Interviewer: We start from two sequences. The target is a putative restriction endonuclease domain-containing protein from Nocardia cyriacigeorgica, possibly one domain of it.
Target: MELACLLRDALKAAGRSDLRVLPAVAVRINTAFRTGVIPDIVVVDTDINQTSFAPENVVLAVEIWSPGNTREERDTKIAGYASARVPYLWVVEMPTGKPVTFSGYAMGEHGYRQEVRAAAGETVKAPAPVPIVVNTAELR
Starting binder, a minibinder of 92 residues: DEAIRYLKSIVENGDLSNEEKIELYKIAIELAGKYIKAGDLDKAFKALEVAAKLLAKAFKSESGFFNWEGWEDYEPYAKEINKLLQKIYDLQ
Where do they meet?

Designer: On the target, the site combines a helix carrying Ala4, Cys5 and Arg8, strands carrying Val21, Pro23 and Gly36, and loops carrying Ile38 and Thr51. The binder covers it with helix 3, helix 4 and the loop between them. Phe45 on helix 3 lies against the target's Ala4, Arg8 and Val21, while Tyr89 on helix 4 reaches Arg20, Ile48 and the backbone of Val21. Everything here, structures and outcomes alike, is computed by a structure prediction model; no experiment has checked it.

Interviewer: Take Glu49Asp with Gln92Asn. How would you tag this variant: better, worse or tie?

Designer: Glu49, on helix 3, touches the target's Pro23 but sits near Glu2, a like charge. Gln92, at the tail, hydrogen-bonds to Arg8. Predicted tag: worse, so the starting design remains the current lead. Asp49 still touches Pro23 and is no longer close to Glu2, while Asn92 bonds to Lys12 instead of Arg8. Both new side chains are shorter, which may cost some fit, but the contacts don't settle it.

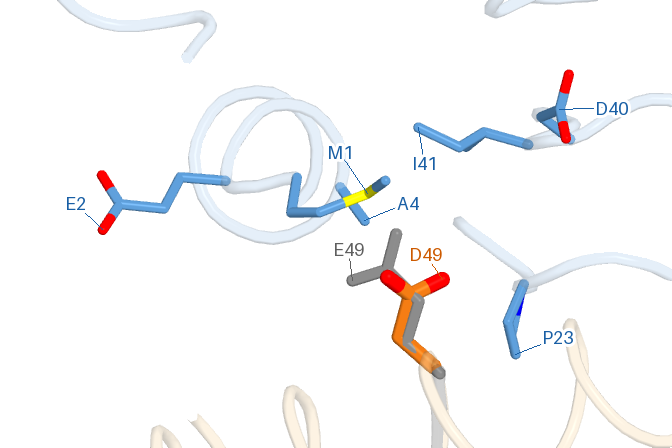
Close-up of Glu49Asp, with the old side chain in gray, the new one in orange and target residues including Glu2, Ala4 and Pro23 in blue. Throughout, dashed lines are the polar contacts of just the one model drawn; the discussion ignores those that don't recur across predictions.

Interviewer: Next, Trp68Gln and Lys79Leu. Does this pair do anything to binding at all?

Designer: In the loop, Trp68 covers the target's Arg28, Arg34 and Thr35. On helix 4, Lys79 rests on Thr51. Not really: the prediction is neutral, and the current lead stays. Gln68 keeps only Arg34, while Leu79 still touches Thr51. The modelled interface seems to tolerate losing some of the tryptophan's cover, at least alongside Lys79Leu.

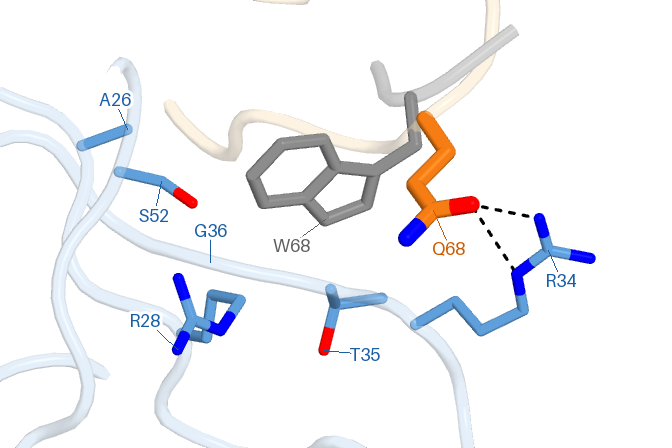
Close-up of Trp68Gln near the target's Arg28, Arg34 and Thr35.

Interviewer: Glu49Asp again, now with Tyr89Met. Is that an improvement or a regression over the current lead?

Designer: Glu49 has the same Pro23 contact and the same Glu2 nearby. Tyr89 touches Arg20 and Ile48, and its side chain hydrogen-bonds to the backbone of Val21. A regression, by prediction, so nothing carries forward. Met89 still covers Arg20 and Ile48, but the bond to Val21 is gone. Methionine has no hydroxyl to replace it, a likely cost, though Glu49Asp may share the blame.

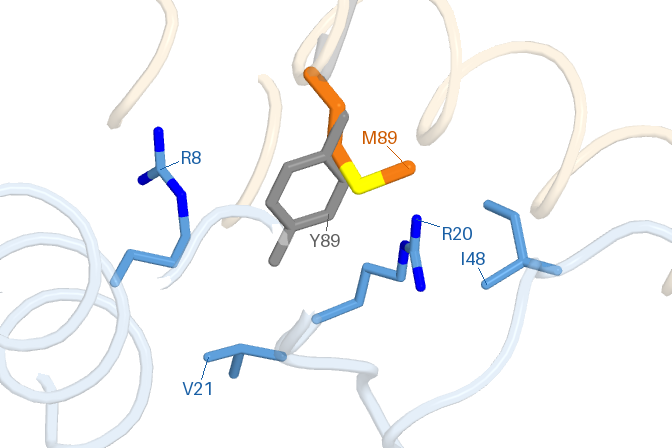
Close-up of Tyr89Met beside the target's Arg20, Val21 and Ile48.

Interviewer: Phe66Val with Leu85Val trims two hydrophobic residues. Does it weaken the interaction?

Designer: Phe66, in the loop, lies on the target's Ile38, and its backbone pairs with that of Gly36. Leu85, on helix 4, touches Pro23. No, the interaction is expected to be essentially unaffected, and the current lead stands. Val66 keeps both of its partners, and Val85 touches Leu22, Pro23 and Ile48. The smaller side chains are still nonpolar, which probably suits these neighbors well enough.

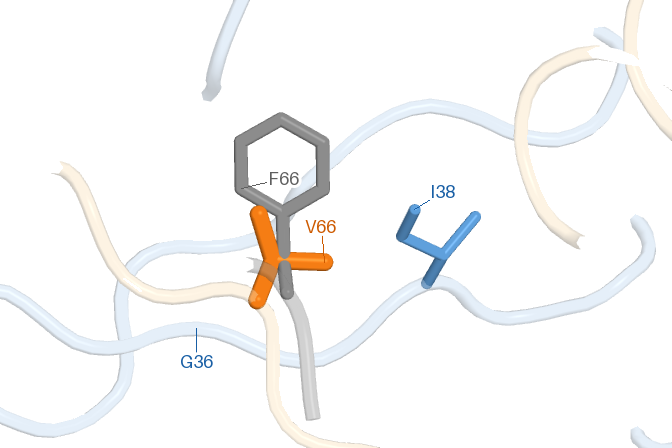
Close-up of Phe66Val against the target's Gly36 and Ile38.

Interviewer: Now Asp42Trp and Phe45Asp, both on helix 3. Would they tighten or loosen the grip on the target?

Designer: Asp42 forms a salt bridge with the target's Arg8, though Asp9 is a like charge nearby. Phe45 covers Ala4, Arg8 and Val21. Loosen it, and by a large margin in the prediction; the variant is dropped. Trp42 now touches Cys5, and Asp45 takes over the salt bridge with Arg8 but loses Ala4 and Val21. Putting a charge where an aromatic ring met nonpolar residues is a plausible cause, though the two mutations aren't separated.

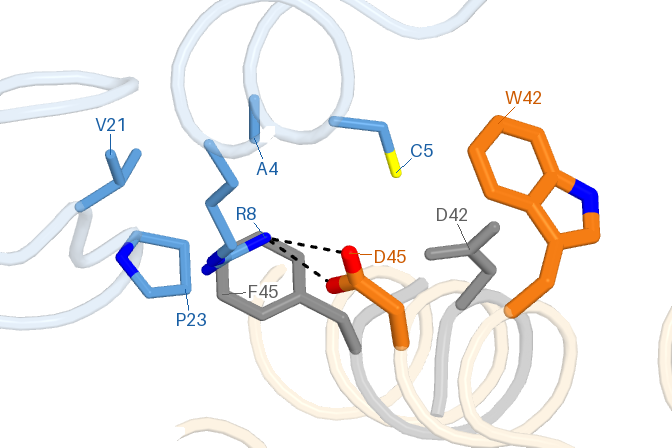
Close-up of Asp42Trp and Phe45Asp near the target's Ala4, Cys5, Arg8 and Val21.

Interviewer: With Phe45Val and Glu49Arg, is binding tightened or loosened?

Designer: The starting points are Phe45 on Ala4, Arg8 and Val21, and Glu49 on Pro23 with Glu2 close by. Loosened, by the look of the prediction, so the current lead doesn't change. Val45 keeps Ala4 and Arg8, adds Cys5 and loses Val21. Arg49 gains a salt bridge with Glu2, but the binder's Lys8 loses its own to that same residue. The new charge pair may therefore replace an old one rather than add to it.

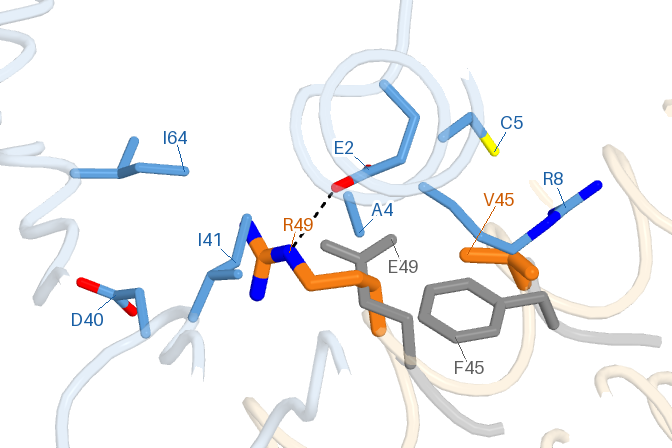
Close-up of Phe45Val and Glu49Arg around the target's Glu2, Ala4, Cys5 and Arg8.

Interviewer: Leu41Lys and Glu49Leu: better, worse or tie?

Designer: Leu41 only just comes near the target's Arg8, and Glu49 is as before, on Pro23 and near Glu2. A predicted tie, so the current lead is kept. Lys41 ends up near Lys12, a like charge, while Leu49 touches Glu2, Ala4 and Pro23. Leucine's nonpolar contacts may offset that awkward lysine, but the pair can't show it.

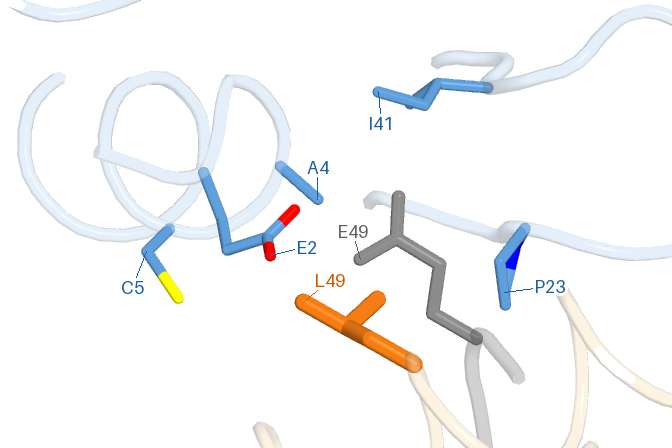
Close-up of Glu49Leu with the target's Glu2, Ala4 and Pro23.

Interviewer: What about Phe59Val and Asn82Leu? Do they do anything to binding?

Designer: Phe59, at the end of helix 3, has no steady contact with the target. Asn82, on helix 4, hydrogen-bonds through its side chain to the backbone of Gln50. Yes, they are predicted to strengthen it, and this variant becomes the current lead. Leu82 gives up that bond and covers Leu22, Thr51 and Phe53, while Val59 barely reaches Ile38. A nonpolar side chain facing Leu22 and Phe53 is a sensible explanation, though Phe59Val could contribute.

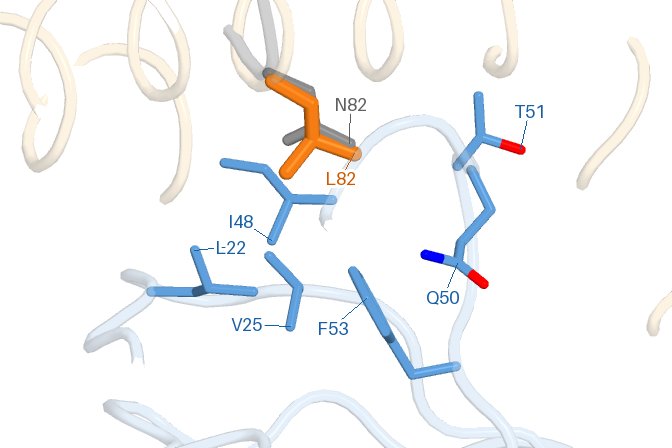
Close-up of Asn82Leu near the target's Leu22, Gln50, Thr51 and Phe53.

Interviewer: On that new lead, Ala56Glu and Phe66Trp. Improvement or regression?

Designer: Ala56 touches the target's Ile38. Phe66 now covers Ala26, Gly36, Val37 and Ile38, with its backbone still paired to Gly36. A regression, according to the prediction, so both mutations are left behind. Trp66 keeps all those contacts and adds Arg28. Glu56 still touches Ile38 but sits near Asp40, and that like charge is one possible cost.

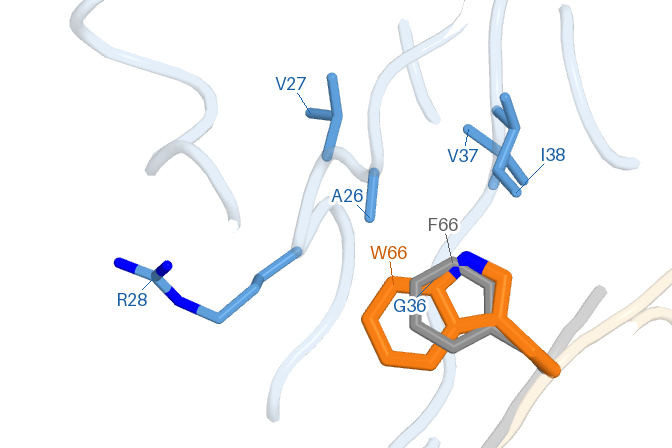
Close-up of Phe66Trp against the target's Ala26, Arg28, Gly36 and Ile38.

Interviewer: Phe65Leu and Phe66Val make both loop phenylalanines smaller. Does that weaken the interaction?

Designer: Phe65 touches the target's Val37, Thr76 and Lys77, and Phe66 has the contacts just described. No, the interaction is predicted to tighten, and this variant becomes the current lead. Leu65 touches Thr35 and Thr76. Val66 drops Ala26 but keeps Gly36, Val37, Ile38 and the backbone pairing. The binder's Lys60 also forms a salt bridge with Glu73. Smaller nonpolar side chains may simply fit this loop better, but the contacts can't say which mutation matters.

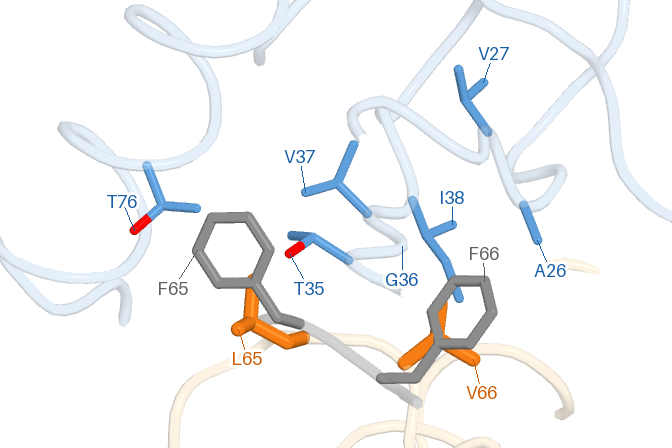
Close-up of Phe65Leu and Phe66Val near the target's Thr35, Gly36, Ile38 and Thr76.

Interviewer: Then Asp42Asn with Ser63Gly. Tighten or loosen?

Designer: Asp42 holds its salt bridge with the target's Arg8, and Ser63, in the loop, only skims Glu73. Neither, likely: the prediction is level and the current lead stays. Asn42 hydrogen-bonds to Arg8 and touches Cys5, while Gly63 makes only marginal contacts. Asparagine loses the charge but stays polar, which may be enough to hold Arg8.

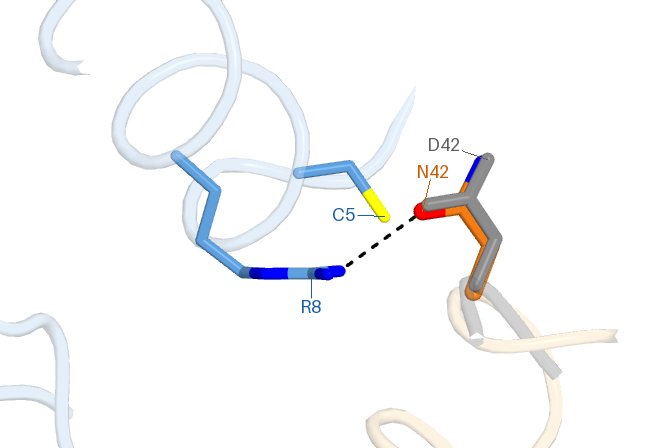
Close-up of Asp42Asn with the target's Cys5 and Arg8.

Interviewer: With Ser63Ala and Trp71Ile, is binding tightened or loosened?

Designer: Ser63 has that same slight approach to Glu73, and Trp71, on helix 4, covers the target's Ala26 and Thr51. Seemingly neither, on the prediction, so the lead is unchanged. Ala63 touches Glu72, and Ile71 keeps Ala26 but not Thr51. Isoleucine is smaller yet still nonpolar, which probably suffices against Ala26.

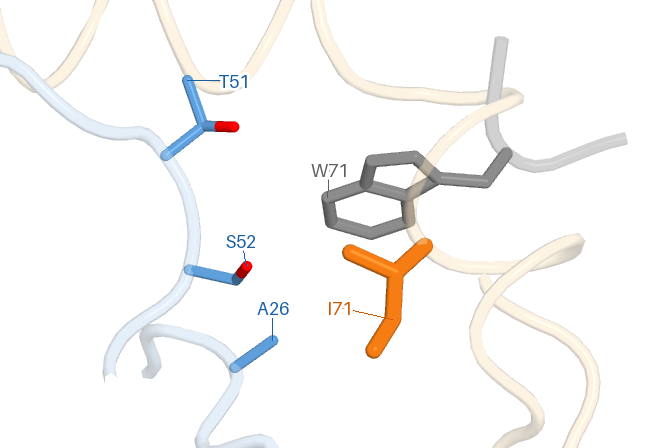
Close-up of Trp71Ile beside the target's Ala26 and Thr51.

Interviewer: Glu75Gln and Leu82Val: which tag?

Designer: Glu75, on helix 4, touches and hydrogen-bonds to the target's Thr51. Leu82 covers Thr51 and Phe53. Worse, the prediction says, and the lead holds. Gln75 keeps both interactions with Thr51. Val82 touches Asn49 and Thr51 but loses Phe53, perhaps because valine is shorter than leucine.

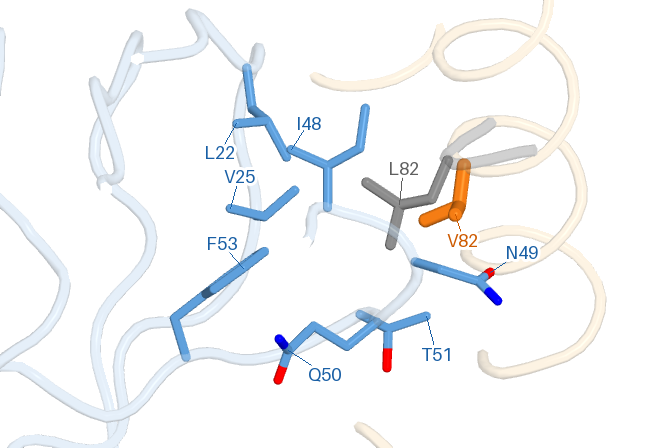
Close-up of Leu82Val near the target's Asn49, Thr51 and Phe53.

Interviewer: Ala52Gly with Leu82Phe. Does this do anything?

Designer: Ala52, on helix 3, touches the target's Pro23, and Leu82 is on Thr51 and Phe53 as before. Yes, it is predicted to weaken binding, and by a lot; the variant is set aside. Phe82 actually touches more of the target, adding Val25, Ile48 and Gln50, so its contacts don't explain the loss. Gly52 loses Pro23, and glycine makes helices more flexible, so it is a suspect, but not a proven one.

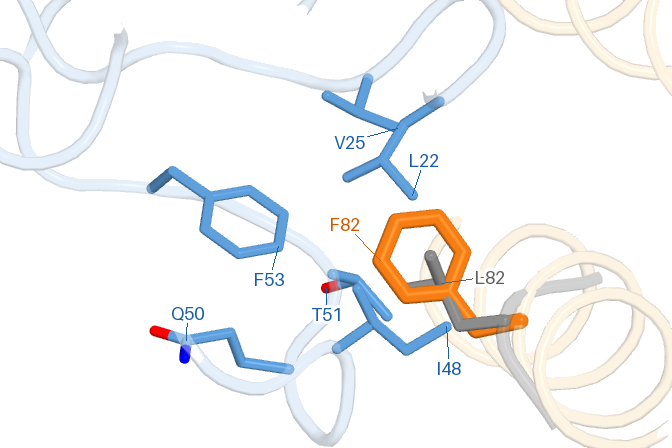
Close-up of Leu82Phe among the target's Val25, Ile48, Thr51 and Phe53.

Interviewer: Lys46Met and Leu85Val: improvement or regression?

Designer: Lys46, on helix 3, is at the fringe of the target's Glu2 and Cys5, while Leu85 touches Pro23. Neither; the variant is predicted to perform on par, and the current lead remains. Met46 touches Glu2, and Val85 covers Pro23 and Ile48. Valine again keeps a nonpolar face toward Pro23, which may be all that spot needs.

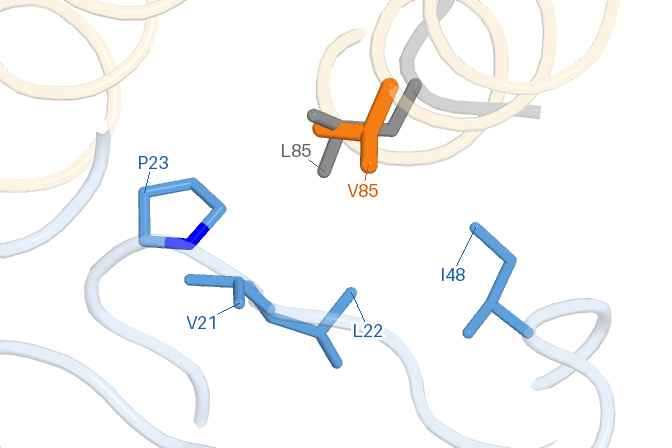
Close-up of Leu85Val with the target's Leu22, Pro23 and Ile48.

Interviewer: Does Val59Thr with Glu75Tyr weaken the interaction?

Designer: Val59 barely meets the target's Ile38, and Glu75 has its contact and hydrogen bond with Thr51. Yes, it is expected to weaken it, so neither mutation is kept. Thr59 is placed much like Val59, but Tyr75 only grazes Thr51 and its hydrogen bond is gone. That lost bond is the likeliest reason the contacts offer.

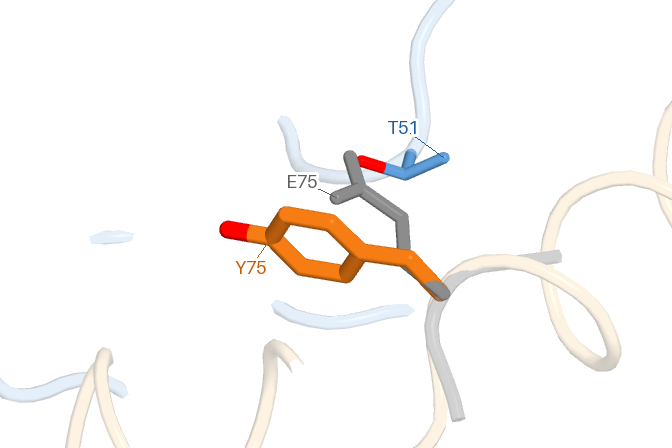
Close-up of Glu75Tyr at the target's Thr51.

Interviewer: And Asp42Asn with Ala78Ile. Would that tighten or loosen the grip?

Designer: Asp42 has its salt bridge with the target's Arg8, and Ala78, on helix 4, touches Thr51. Neither, likely; it is predicted level with the current lead, which stays. Asn42 again bonds to Arg8 and touches Cys5, and Ile78 still meets Thr51. The larger isoleucine adds no new target residue, which fits a flat result.

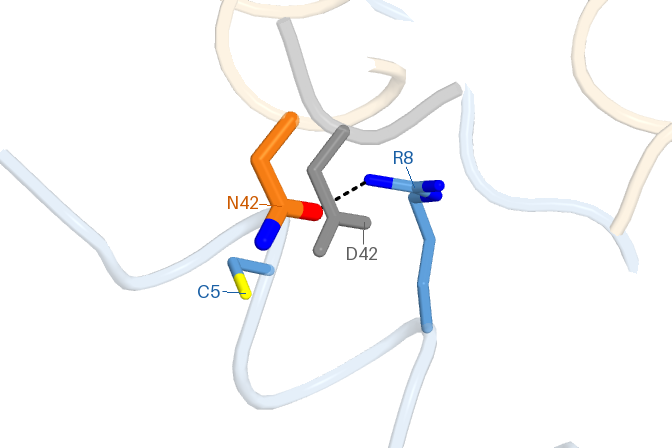
Close-up of Asp42Asn beside the target's Cys5 and Arg8.

Interviewer: So which design ends up best?

Designer: The one carrying Phe59Val, Phe65Leu, Phe66Val and Asn82Leu, which is predicted to bind better than the starting design.
Final binder: DEAIRYLKSIVENGDLSNEEKIELYKIAIELAGKYIKAGDLDKAFKALEVAAKLLAKAVKSESGLVNWEGWEDYEPYAKEILKLLQKIYDLQ

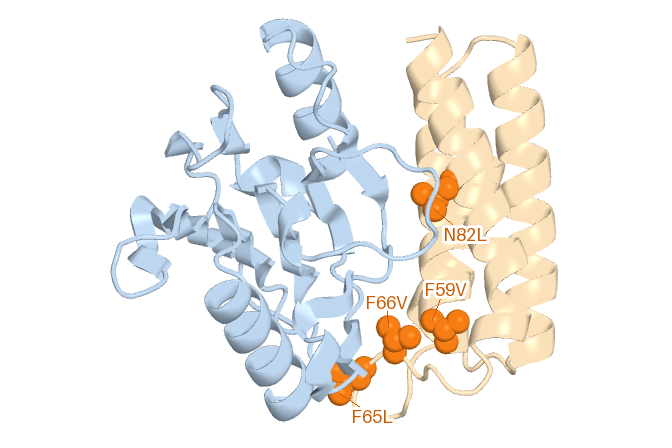
The whole final complex, with the target in pale blue, the binder in pale orange and the side chains that differ from the start as orange spheres.

Interviewer: What does this target want from a binder, then?

Designer: The predictions favor a mostly nonpolar surface with a few well-placed polar contacts. On helix 3, position 45 favors a large nonpolar side chain against the target's Ala4, Arg8 and Val21: both variants that replace Phe45 come out worse, most severely the one with aspartate. Position 42 wants a polar partner for Arg8, and either aspartate or asparagine serves. Ala52, on Pro23, is best left alone, since its one change, to glycine, belongs to a much worse variant.

In the loop, leucine at 65 and valine at 66 are favored as a pair, with the backbone at 66 pairing to Gly36. On helix 4, position 82 favors leucine facing Thr51 and Phe53; the valine and phenylalanine variants both score worse, each with a second mutation present. Position 75 should keep its hydrogen bond to Thr51, and Tyr89 its bond to the backbone of Val21. Positions 71 and 85 accept smaller nonpolar residues.

What to avoid is a charge in place of Phe45, and probably a negative charge near Asp40. Extra contact alone is no guide either: the variants with Trp66 and Phe82 touch more of the target there and are still predicted to be worse. Since every variant pairs two mutations, each of these lessons is a lead to test singly.